# Nanobody variants against a Mycobacteriales acyl carrier protein

The target is acyl carrier protein from Mycobacteriales.

Target sequence: MNDIAERVRKVVTEVLWIPPAELDDTKKLADYGLDSPTAIELTVQLEDTFDIRIPEDEAAGLETVNQITEYVKEMVA

Starting nanobody (VHH), numbered sequentially rather than by an antibody scheme: EVQVVESGGGLVQPGGSLRLSCAASGFTFSSYLRAMAWYRQAPGNQHERVAIIRPGRPPNYPDSVKGRFTISRDNAKNTGYLQMNSLKSEDTAVYYCARLFRDRVDRSITAYWGQGTQVTVSS

Co-folded model of the target and the binder:
């Protein structure tokens, strides 16, 4: 029931204003217009959603929903 | 009834310009946050978002069009625009306007799409 990927997708669509049907988990978020302000917003929303801390240098390497999901799984394990 | 209609597409030579329009009507979401985006799809490709304008934030573009495309909107006319300059053959696609709403309760994004307008860049 606690599907980390589904929760990550929800946060990503909300921050980047992506219709859920248009979000591809393997596609780079930069292709959806991720920029520095939205990357900061995304990081904050992920930290709040999963009650974790994501250092800025690690956040910079999270380019796709799949990468974010993998990262969050390791942090909440 | 919500209606979204794109216009302004056509045939243009490389280096040329086009201005797309996105007229919308029938919205009843007066208290929701509103955004507008332009997507494009070339034959055999996935949808690509080429511009978005959101409340309280500057417009955003992918690197493939940054510096060449400019999104804008006229809220009084409920109309949005995509100014496309320095057009290249790889910009050839059907361009779709998406009107986006964030739901106050569950915060999900709802999209209303036009039927698309063809842009062809050919020498």
């Amino acid at each position: 029931m606690n599907d980390i990927a589904e929760r990550v997708r929800k946060v990503v669509t909300e921050v980047l204003w992506i219709p859920p049907a248009e979000l591809d988990d393997t596609k780079k978020l930069a292709d959806y217009g991720l920029d520095s302000p939205t990357a900061i917003e995304l990081t904050v929303q992920l930290e709040d959603t999963f009650d974790i801390r994501i250092p800025e240098d690690e956040a910079a390497g999270l380019e796709t929903v799949n990468q974010i999901t993998e990262y969050v799984k390791e942090m909440v394990a | 009834e919500v209606q979204v209609v794109e216009s302004g597409g056509g045939l243009v030579q490389p280096g040329g310009s086009l201005r797309l329009s996105c007229a919308a009507s029938g919205f009843t979401f007066s208290s929701y946050l509103r955004a507008m985006a332009w997507y494009r799809q070339a034959p055999g490709n996935q949808h690509e978002r080429v511009a978005i304008i959101r409340p309280g934030r500057p417009p955003n573009y992918p690197d493939s069009v940054k510096g060449r495309f400019t999104i804008s909107r006229d809220n009084a006319k409920n109309t949005g625009y995509l100014q496309m300059n320095s057009l290249k053959s790889e910009d050839t696609a059907v361009y779709y306007c998406a009107r986006l709403f964030r739901d106050r309760v569950d915060r999900s994004i709802t999209a209303y799409w036009g039927q698309g307008t063809q842009v062809t860049v050919s020498s």

All structures and outcomes here are computed predictions, and none has been checked by experiment.

## CDR1 and CDR3

The first variant has valine in place of the binder's Leu33, in CDR1, and it outperforms the starting design in silico. Both side chains lie against the target's Trp17, so the shorter one preserves that hydrophobic contact. Elsewhere, the binder's Arg57 gains a hydrogen bond to the target's Thr38, though the contacts alone do not establish why valine is preferred. Val33 is carried forward into the parent sequence, the best design so far and the basis for each new variant.

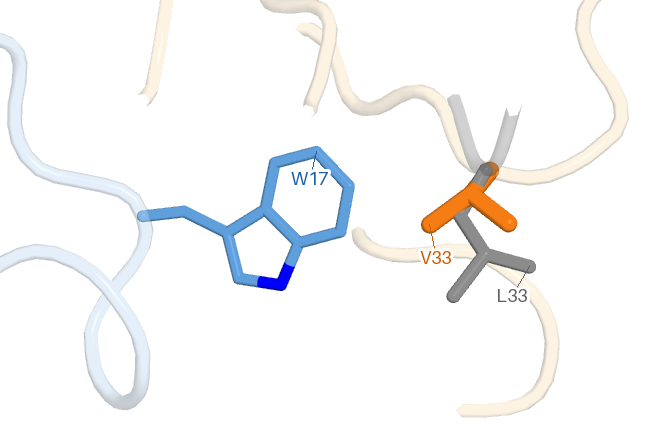
Valine in place of Leu33 beside the target's Trp17, with the old side chain gray, the new one orange and target residues blue. The close-ups each come from a single predicted structure, whose polar contacts are dashed; some don't hold up in repeat predictions, and the text doesn't count them.

Leucine in place of Ile109, in CDR3, is computed to be highly unfavorable. Isoleucine nestles against the target's Trp17, Ile18 and Pro19, whereas the leucine variant cannot be placed reliably on the target. The two residues are isomers, so this nonpolar patch probably selects for shape as well as hydrophobicity.

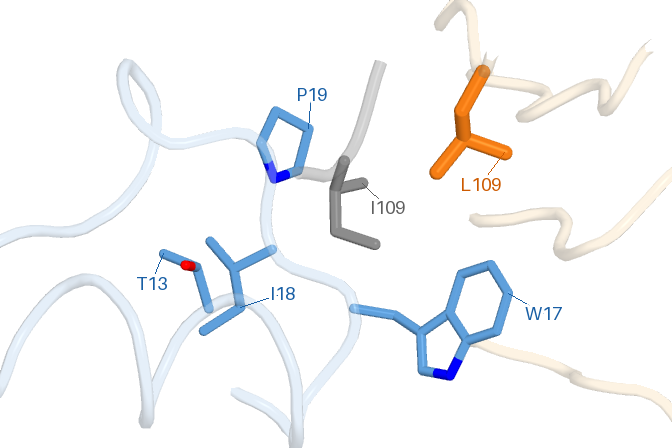
Leucine in place of Ile109, overlaid on the parent's pose, with the target's Thr13, Trp17, Ile18 and Pro19.

With histidine in place of Arg102, also in CDR3, the design underperforms the parent sequence by a wide margin. Arginine rests against the target's Trp17 and hydrogen bonds to the backbone of its Glu14. Histidine leaves the predicted complex uncertain, perhaps because it is too short to do both jobs.

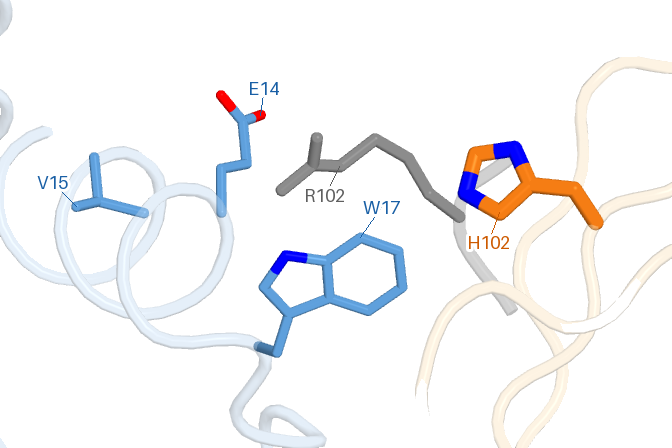
Histidine in place of Arg102, overlaid on the parent's pose, with the target's Glu14, Val15 and Trp17.

Serine in place of Arg34, in CDR1, is computed to be roughly neutral and is not kept. Either side chain only grazes the target's Trp17. The hydrogen bond from the binder's Arg57 to the target's Thr38 disappears at no evident cost, suggesting that it contributes little.

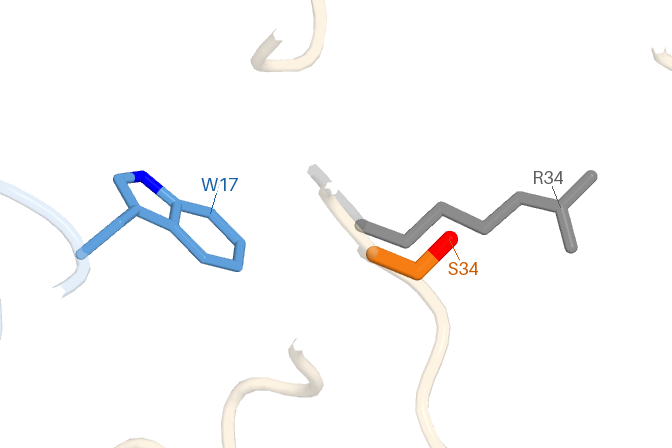
Serine in place of Arg34, with the target's Trp17.

Isoleucine in place of the same Arg34 greatly underperforms in silico, and no dependable binding geometry emerges. Losing arginine's glancing contact with the target's Trp17 does not explain this, since serine is tolerated.

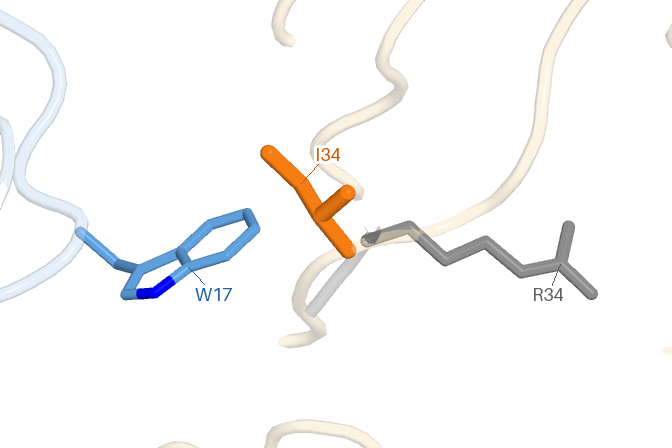
Isoleucine in place of Arg34, overlaid on the parent's pose, with the target's Trp17.

Methionine in place of Arg34 comes out about level with the parent sequence, which stays unchanged. It makes no lasting contact with the target, so the faint touch on the target's Trp17 appears dispensable.

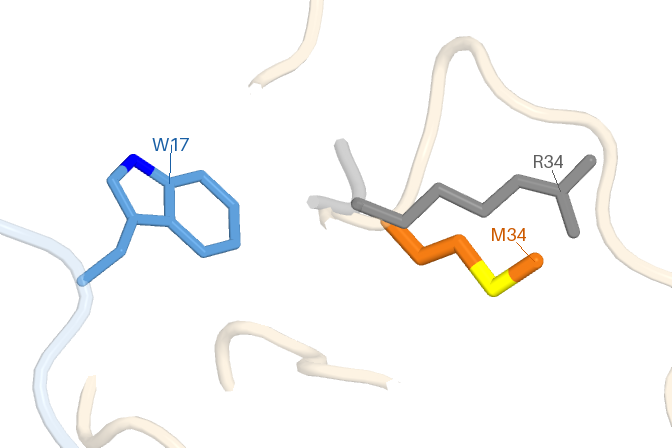
Methionine in place of Arg34, with the target's Trp17.

The next variant combines two CDR3 mutations, glutamate in place of Arg102 and serine in place of Ala111, and is computed to be unfavorable. In the parent, Arg102 meets the target's Glu14 and Trp17, and Ala111 meets its Pro19. The variant's placement is too uncertain to assign contacts. A negative charge near Glu14 or a polar hydroxyl against proline could each be costly, but their effects cannot be separated here.

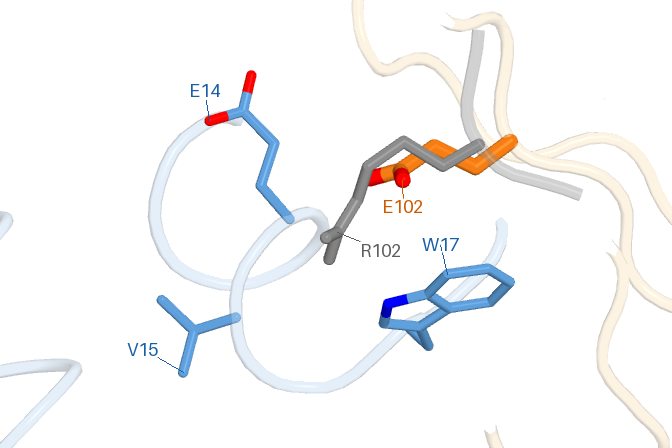
Glutamate in place of Arg102, with the target's Glu14, Val15 and Trp17.

## Around the target's Trp17 and Glu14

A variant with serine in place of Arg54, in CDR2, underperforms heavily in silico. Arginine's long side chain lies against the target's Trp17, and with serine the nanobody has no well-defined position on the target. A residue this small plausibly leaves part of the indole ring uncovered.

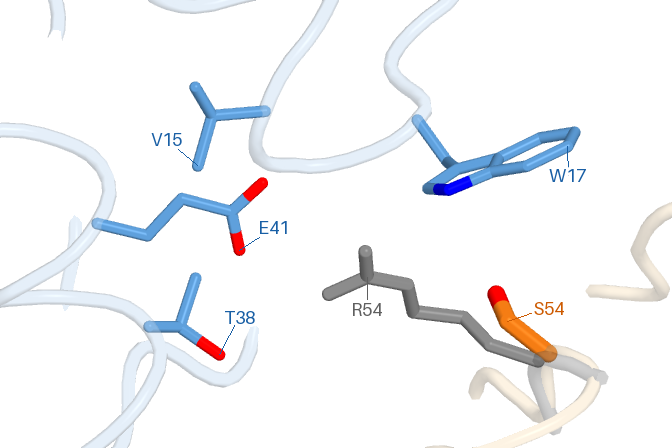
Serine in place of Arg54, overlaid on the parent's pose, with the target's Val15, Trp17, Thr38 and Glu41.

Glycine in place of the binder's Arg102 is computed to be very unfavorable, and the modelled complex is unreliable. Glycine has no side chain to cover the target's Trp17 or reach the backbone of its Glu14, and it may also loosen CDR3.

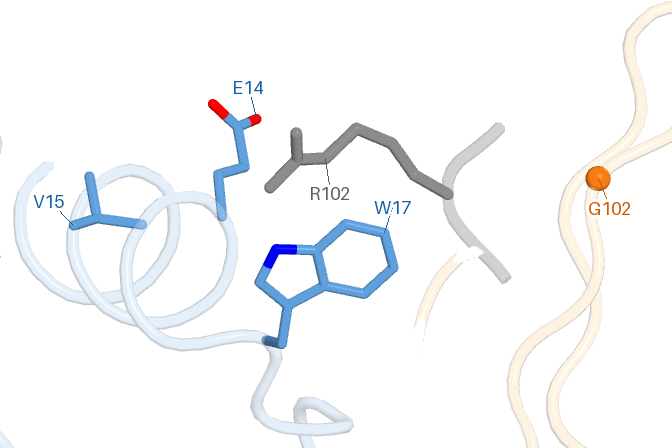
Glycine in place of Arg102, overlaid on the parent's pose, with the target's Glu14, Val15 and Trp17.

Putting tyrosine in place of Arg107, in CDR3, gives a variant that underperforms the parent sequence. Arginine runs alongside the target's Glu14 and forms a salt bridge with it, while the variant's arrangement remains unresolved. Tyrosine can donate a hydrogen bond but has no positive charge, so the missing ion pair is a likely cause.

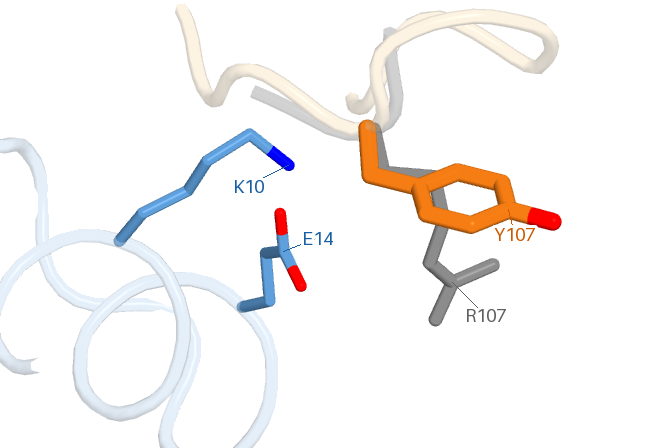
Tyrosine in place of Arg107, with the target's Lys10 and Glu14.

Phenylalanine in place of the binder's Arg102 is computed to be strongly unfavorable. An aromatic ring could in principle stack on the target's Trp17, yet no trustworthy complex is predicted. Phenylalanine cannot reproduce arginine's hydrogen bond to the target's Glu14 backbone, which suggests that a flat surface is not enough.

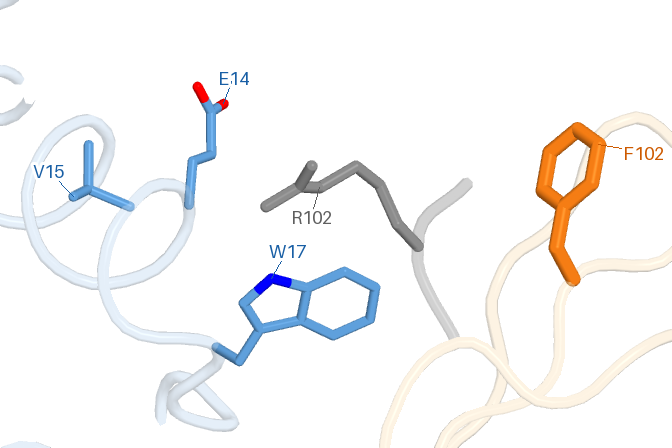
Phenylalanine in place of Arg102, overlaid on the parent's pose, with the target's Glu14, Val15 and Trp17.

Methionine in place of Val33, together with tryptophan in place of Arg102, sharply underperforms in silico. Both original binder residues touch the target's Trp17, and where their replacements would sit is unclear. Crowding around that ring or loss of arginine's hydrogen bond could be responsible, and neither mutation can be singled out.

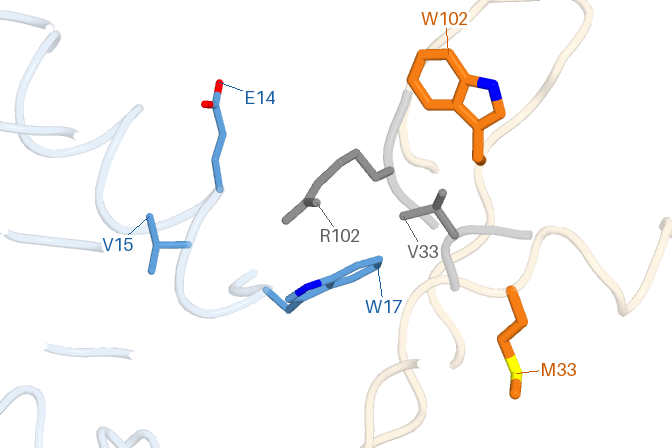
Methionine in place of Val33 and tryptophan in place of Arg102, overlaid on the parent's pose, with the target's Glu14, Val15 and Trp17.

In CDR1, tyrosine in place of Ala35 is computed to be highly unfavorable. Alanine's methyl group sits directly against the target's Trp17, and the tyrosine variant finds no convincing fit. The likeliest reading is that a large ring here takes up space that Trp17 needs.

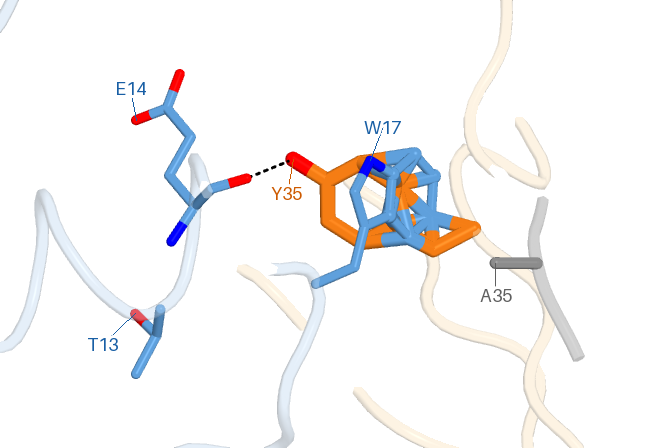
Tyrosine in place of Ala35, with the target's Thr13, Glu14 and Trp17.

## Near the target's Glu41 and Pro19

A variant with threonine in place of Arg34 in CDR1 and tyrosine in place of Arg57 in CDR2 outperforms the parent sequence in silico. Thr34, like arginine, only brushes the target's Trp17. Arg57's hydrogen bond to the target's Thr38 and salt bridge with its Glu41 give way to a tyrosine that leans on the target's Pro37 and Thr38 and hydrogen bonds to Glu41. The binder's Ile109 meanwhile loses touch with the target's Pro19.

Tyrosine's broad ring and polar tip may suit this partly polar surface, but neither mutation is tried alone, so the gain belongs to the pair. Both join Val33 in the parent sequence.

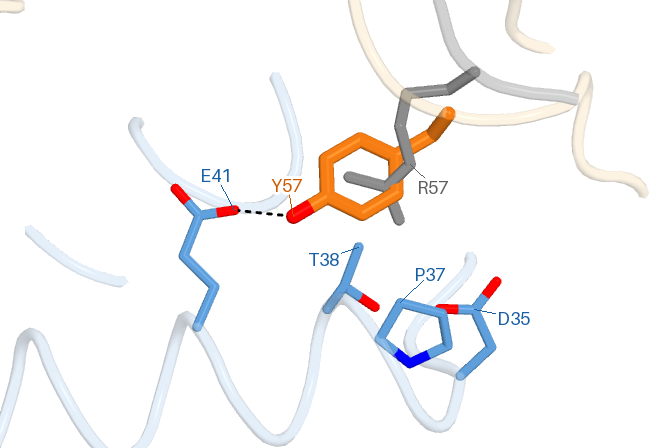
Tyrosine in place of Arg57, with the target's Asp35, Pro37, Thr38 and Glu41.

Glycine in place of Ala111, in CDR3, underperforms this new parent. Alanine's contact with the target's Pro19 vanishes, as does the contact between the binder's Tyr39 and the target's Glu22. A new hydrogen bond from the binder's Gln46 to the target's Asp24 does not make up the difference. Even a methyl group against the proline ring seems worth having.

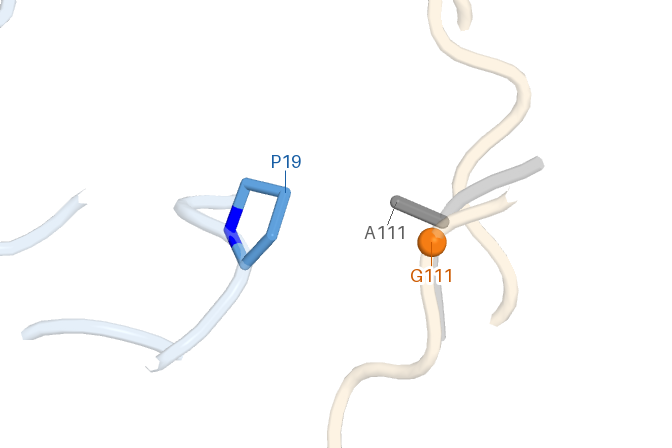
Glycine in place of Ala111, with the target's Pro19.

## CDR2 and the target's Gly33 to Asp35 loop

Leucine in place of Asn60, in CDR2, is computed to be highly favorable. Asparagine touches the target's Gly33 and hydrogen bonds to its Asp35, while leucine gives up that bond and lies along Gly33, Leu34 and Asp35. Neighboring binder residues adjust: Arg54 gains a hydrogen bond to the target's Thr38, Pro62 meets the target's Asp31, and Tyr57 no longer rests on the target's Pro37 and Thr38.

A surface hydrogen bond competes with water and often yields little, so a well-fitting nonpolar side chain may gain more by covering the loop. Leu60 is carried forward.

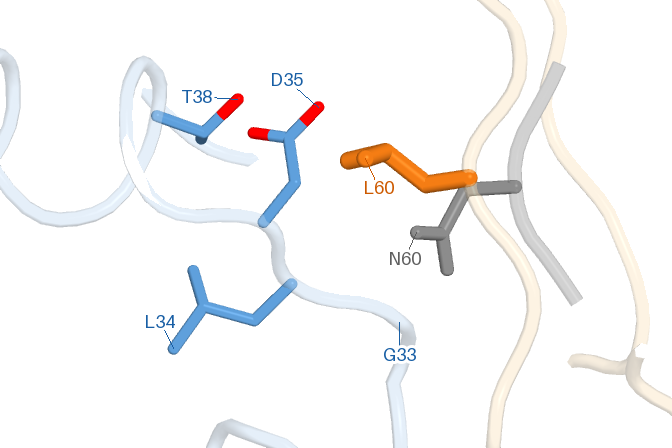
Leucine in place of Asn60, with the target's Gly33, Leu34, Asp35 and Thr38.

With tryptophan in place of Leu60 and leucine in place of Tyr61, the design underperforms in silico. Trp60 contacts the target's Asp31, Tyr32 and Gly33, leaving its Leu34 and Asp35, and Leu61 loses tyrosine's light touch on the loop. The binder's Arg54 trades its hydrogen bond to the target's Thr38 for a salt bridge with Asp35, and the binder's Tyr57 returns to the target's Pro37 and Thr38. Framework residues Tyr39 and His47 lose their close fit against the target's Glu22. The larger ring may shift the interface, though the mutation at 61 could also be responsible.

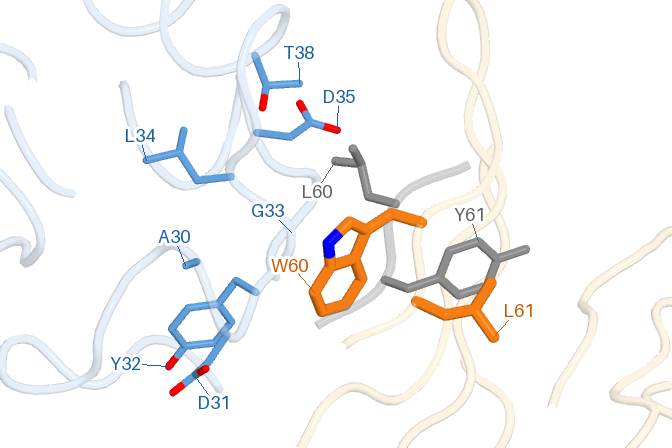
Tryptophan in place of Leu60 and leucine in place of Tyr61, with the target's Ala30 through Asp35 and Thr38.

Lysine in place of Arg54 in CDR2, paired with phenylalanine in place of Arg107 in CDR3, is computed to be unfavorable. Lysine still lies against the target's Trp17 but drops the hydrogen bond to its Thr38. Phenylalanine only skims the target's Glu14 and cannot form the salt bridge, and the binder's Leu60 slips off the target's Leu34. Each mutation removes a polar interaction, so either or both may carry the cost.

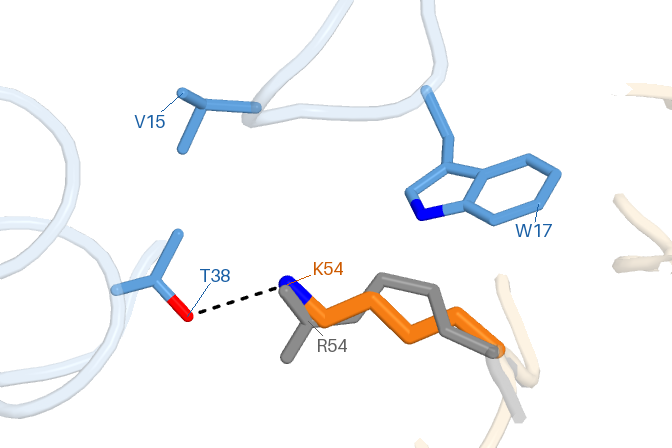
Lysine in place of Arg54, with the target's Val15, Trp17 and Thr38.

Isoleucine in place of both Leu60 and Tyr61 underperforms the parent sequence. Ile60 keeps leucine's contacts with the target's Gly33, Leu34 and Asp35, but Ile61 makes no stable contact and the binder's Pro62 parts from the target's Asp31. These small differences do not settle whether the cause is the branching at 60 or the loss of Tyr61.

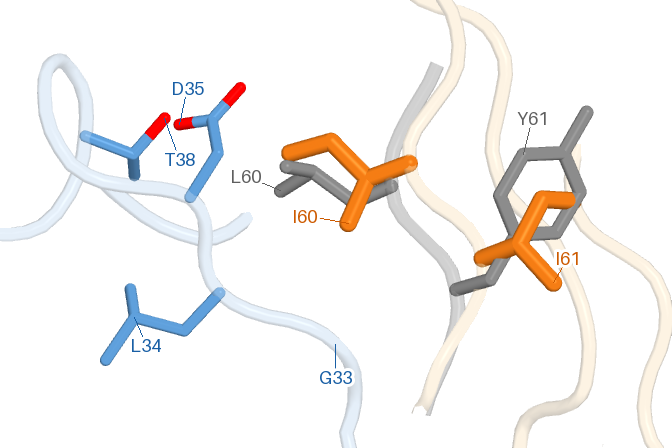
Isoleucine in place of Leu60 and Tyr61, with the target's Gly33, Leu34, Asp35 and Thr38.

## The interface as a whole

The best design carries valine in place of Leu33, threonine in place of Arg34, tyrosine in place of Arg57 and leucine in place of Asn60. It far outperforms the starting nanobody in silico, and its interface is predicted with confidence.

Its sequence: EVQVVESGGGLVQPGGSLRLSCAASGFTFSSYVTAMAWYRQAPGNQHERVAIIRPGYPPLYPDSVKGRFTISRDNAKNTGYLQMNSLKSEDTAVYYCARLFRDRVDRSITAYWGQGTQVTVSS

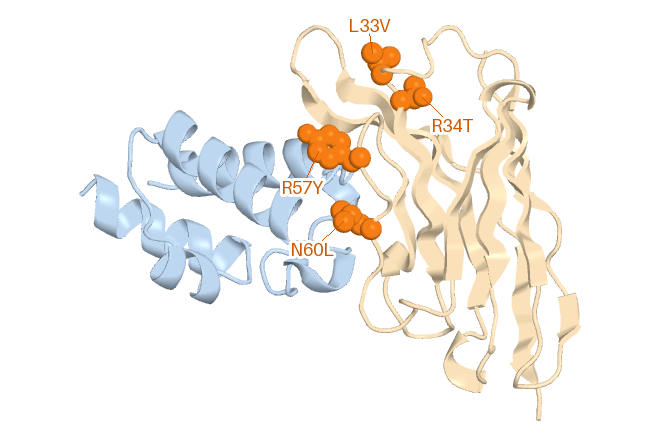
The whole final complex, with the target pale blue, the binder pale orange and side chains that differ from the start as orange spheres.

Above all, the predictions favor a closely fitted pocket for the target's Trp17, lined by the binder's Ala35, Ile52, Arg54, Pro55, Leu100, Arg102 and Ile109. They prefer a small side chain at 35, a long one such as arginine at 54, and isoleucine's particular shape at 109. At 102 they favor arginine, which both touches the ring and reaches the target's Glu14 backbone.

Around the pocket, they favor a positive charge at binder position 107 for the target's Glu14, a methyl group at 111 for its Pro19, and leucine at 60 along its Gly33 to Asp35 loop. The binder's Val33 is preferred to leucine, and its Tyr57, which hydrogen bonds to the target's Glu41, is favored in combination with Thr34. The framework also takes part, although these positions are not varied: Arg49 hydrogen bonds to the target's backbone at Leu16, Trp17 and Tyr32, while the binder's Tyr39, His47 and Trp113 gather around the target's Glu22.

On the binder, the predictions argue against bulk at 35, replacing the arginines at 54, 102 or 107, and changing Leu60 and Tyr61 together. Position 34 accepts several side chains but not isoleucine, and at 109 even the conservative change to leucine is computed to be very costly.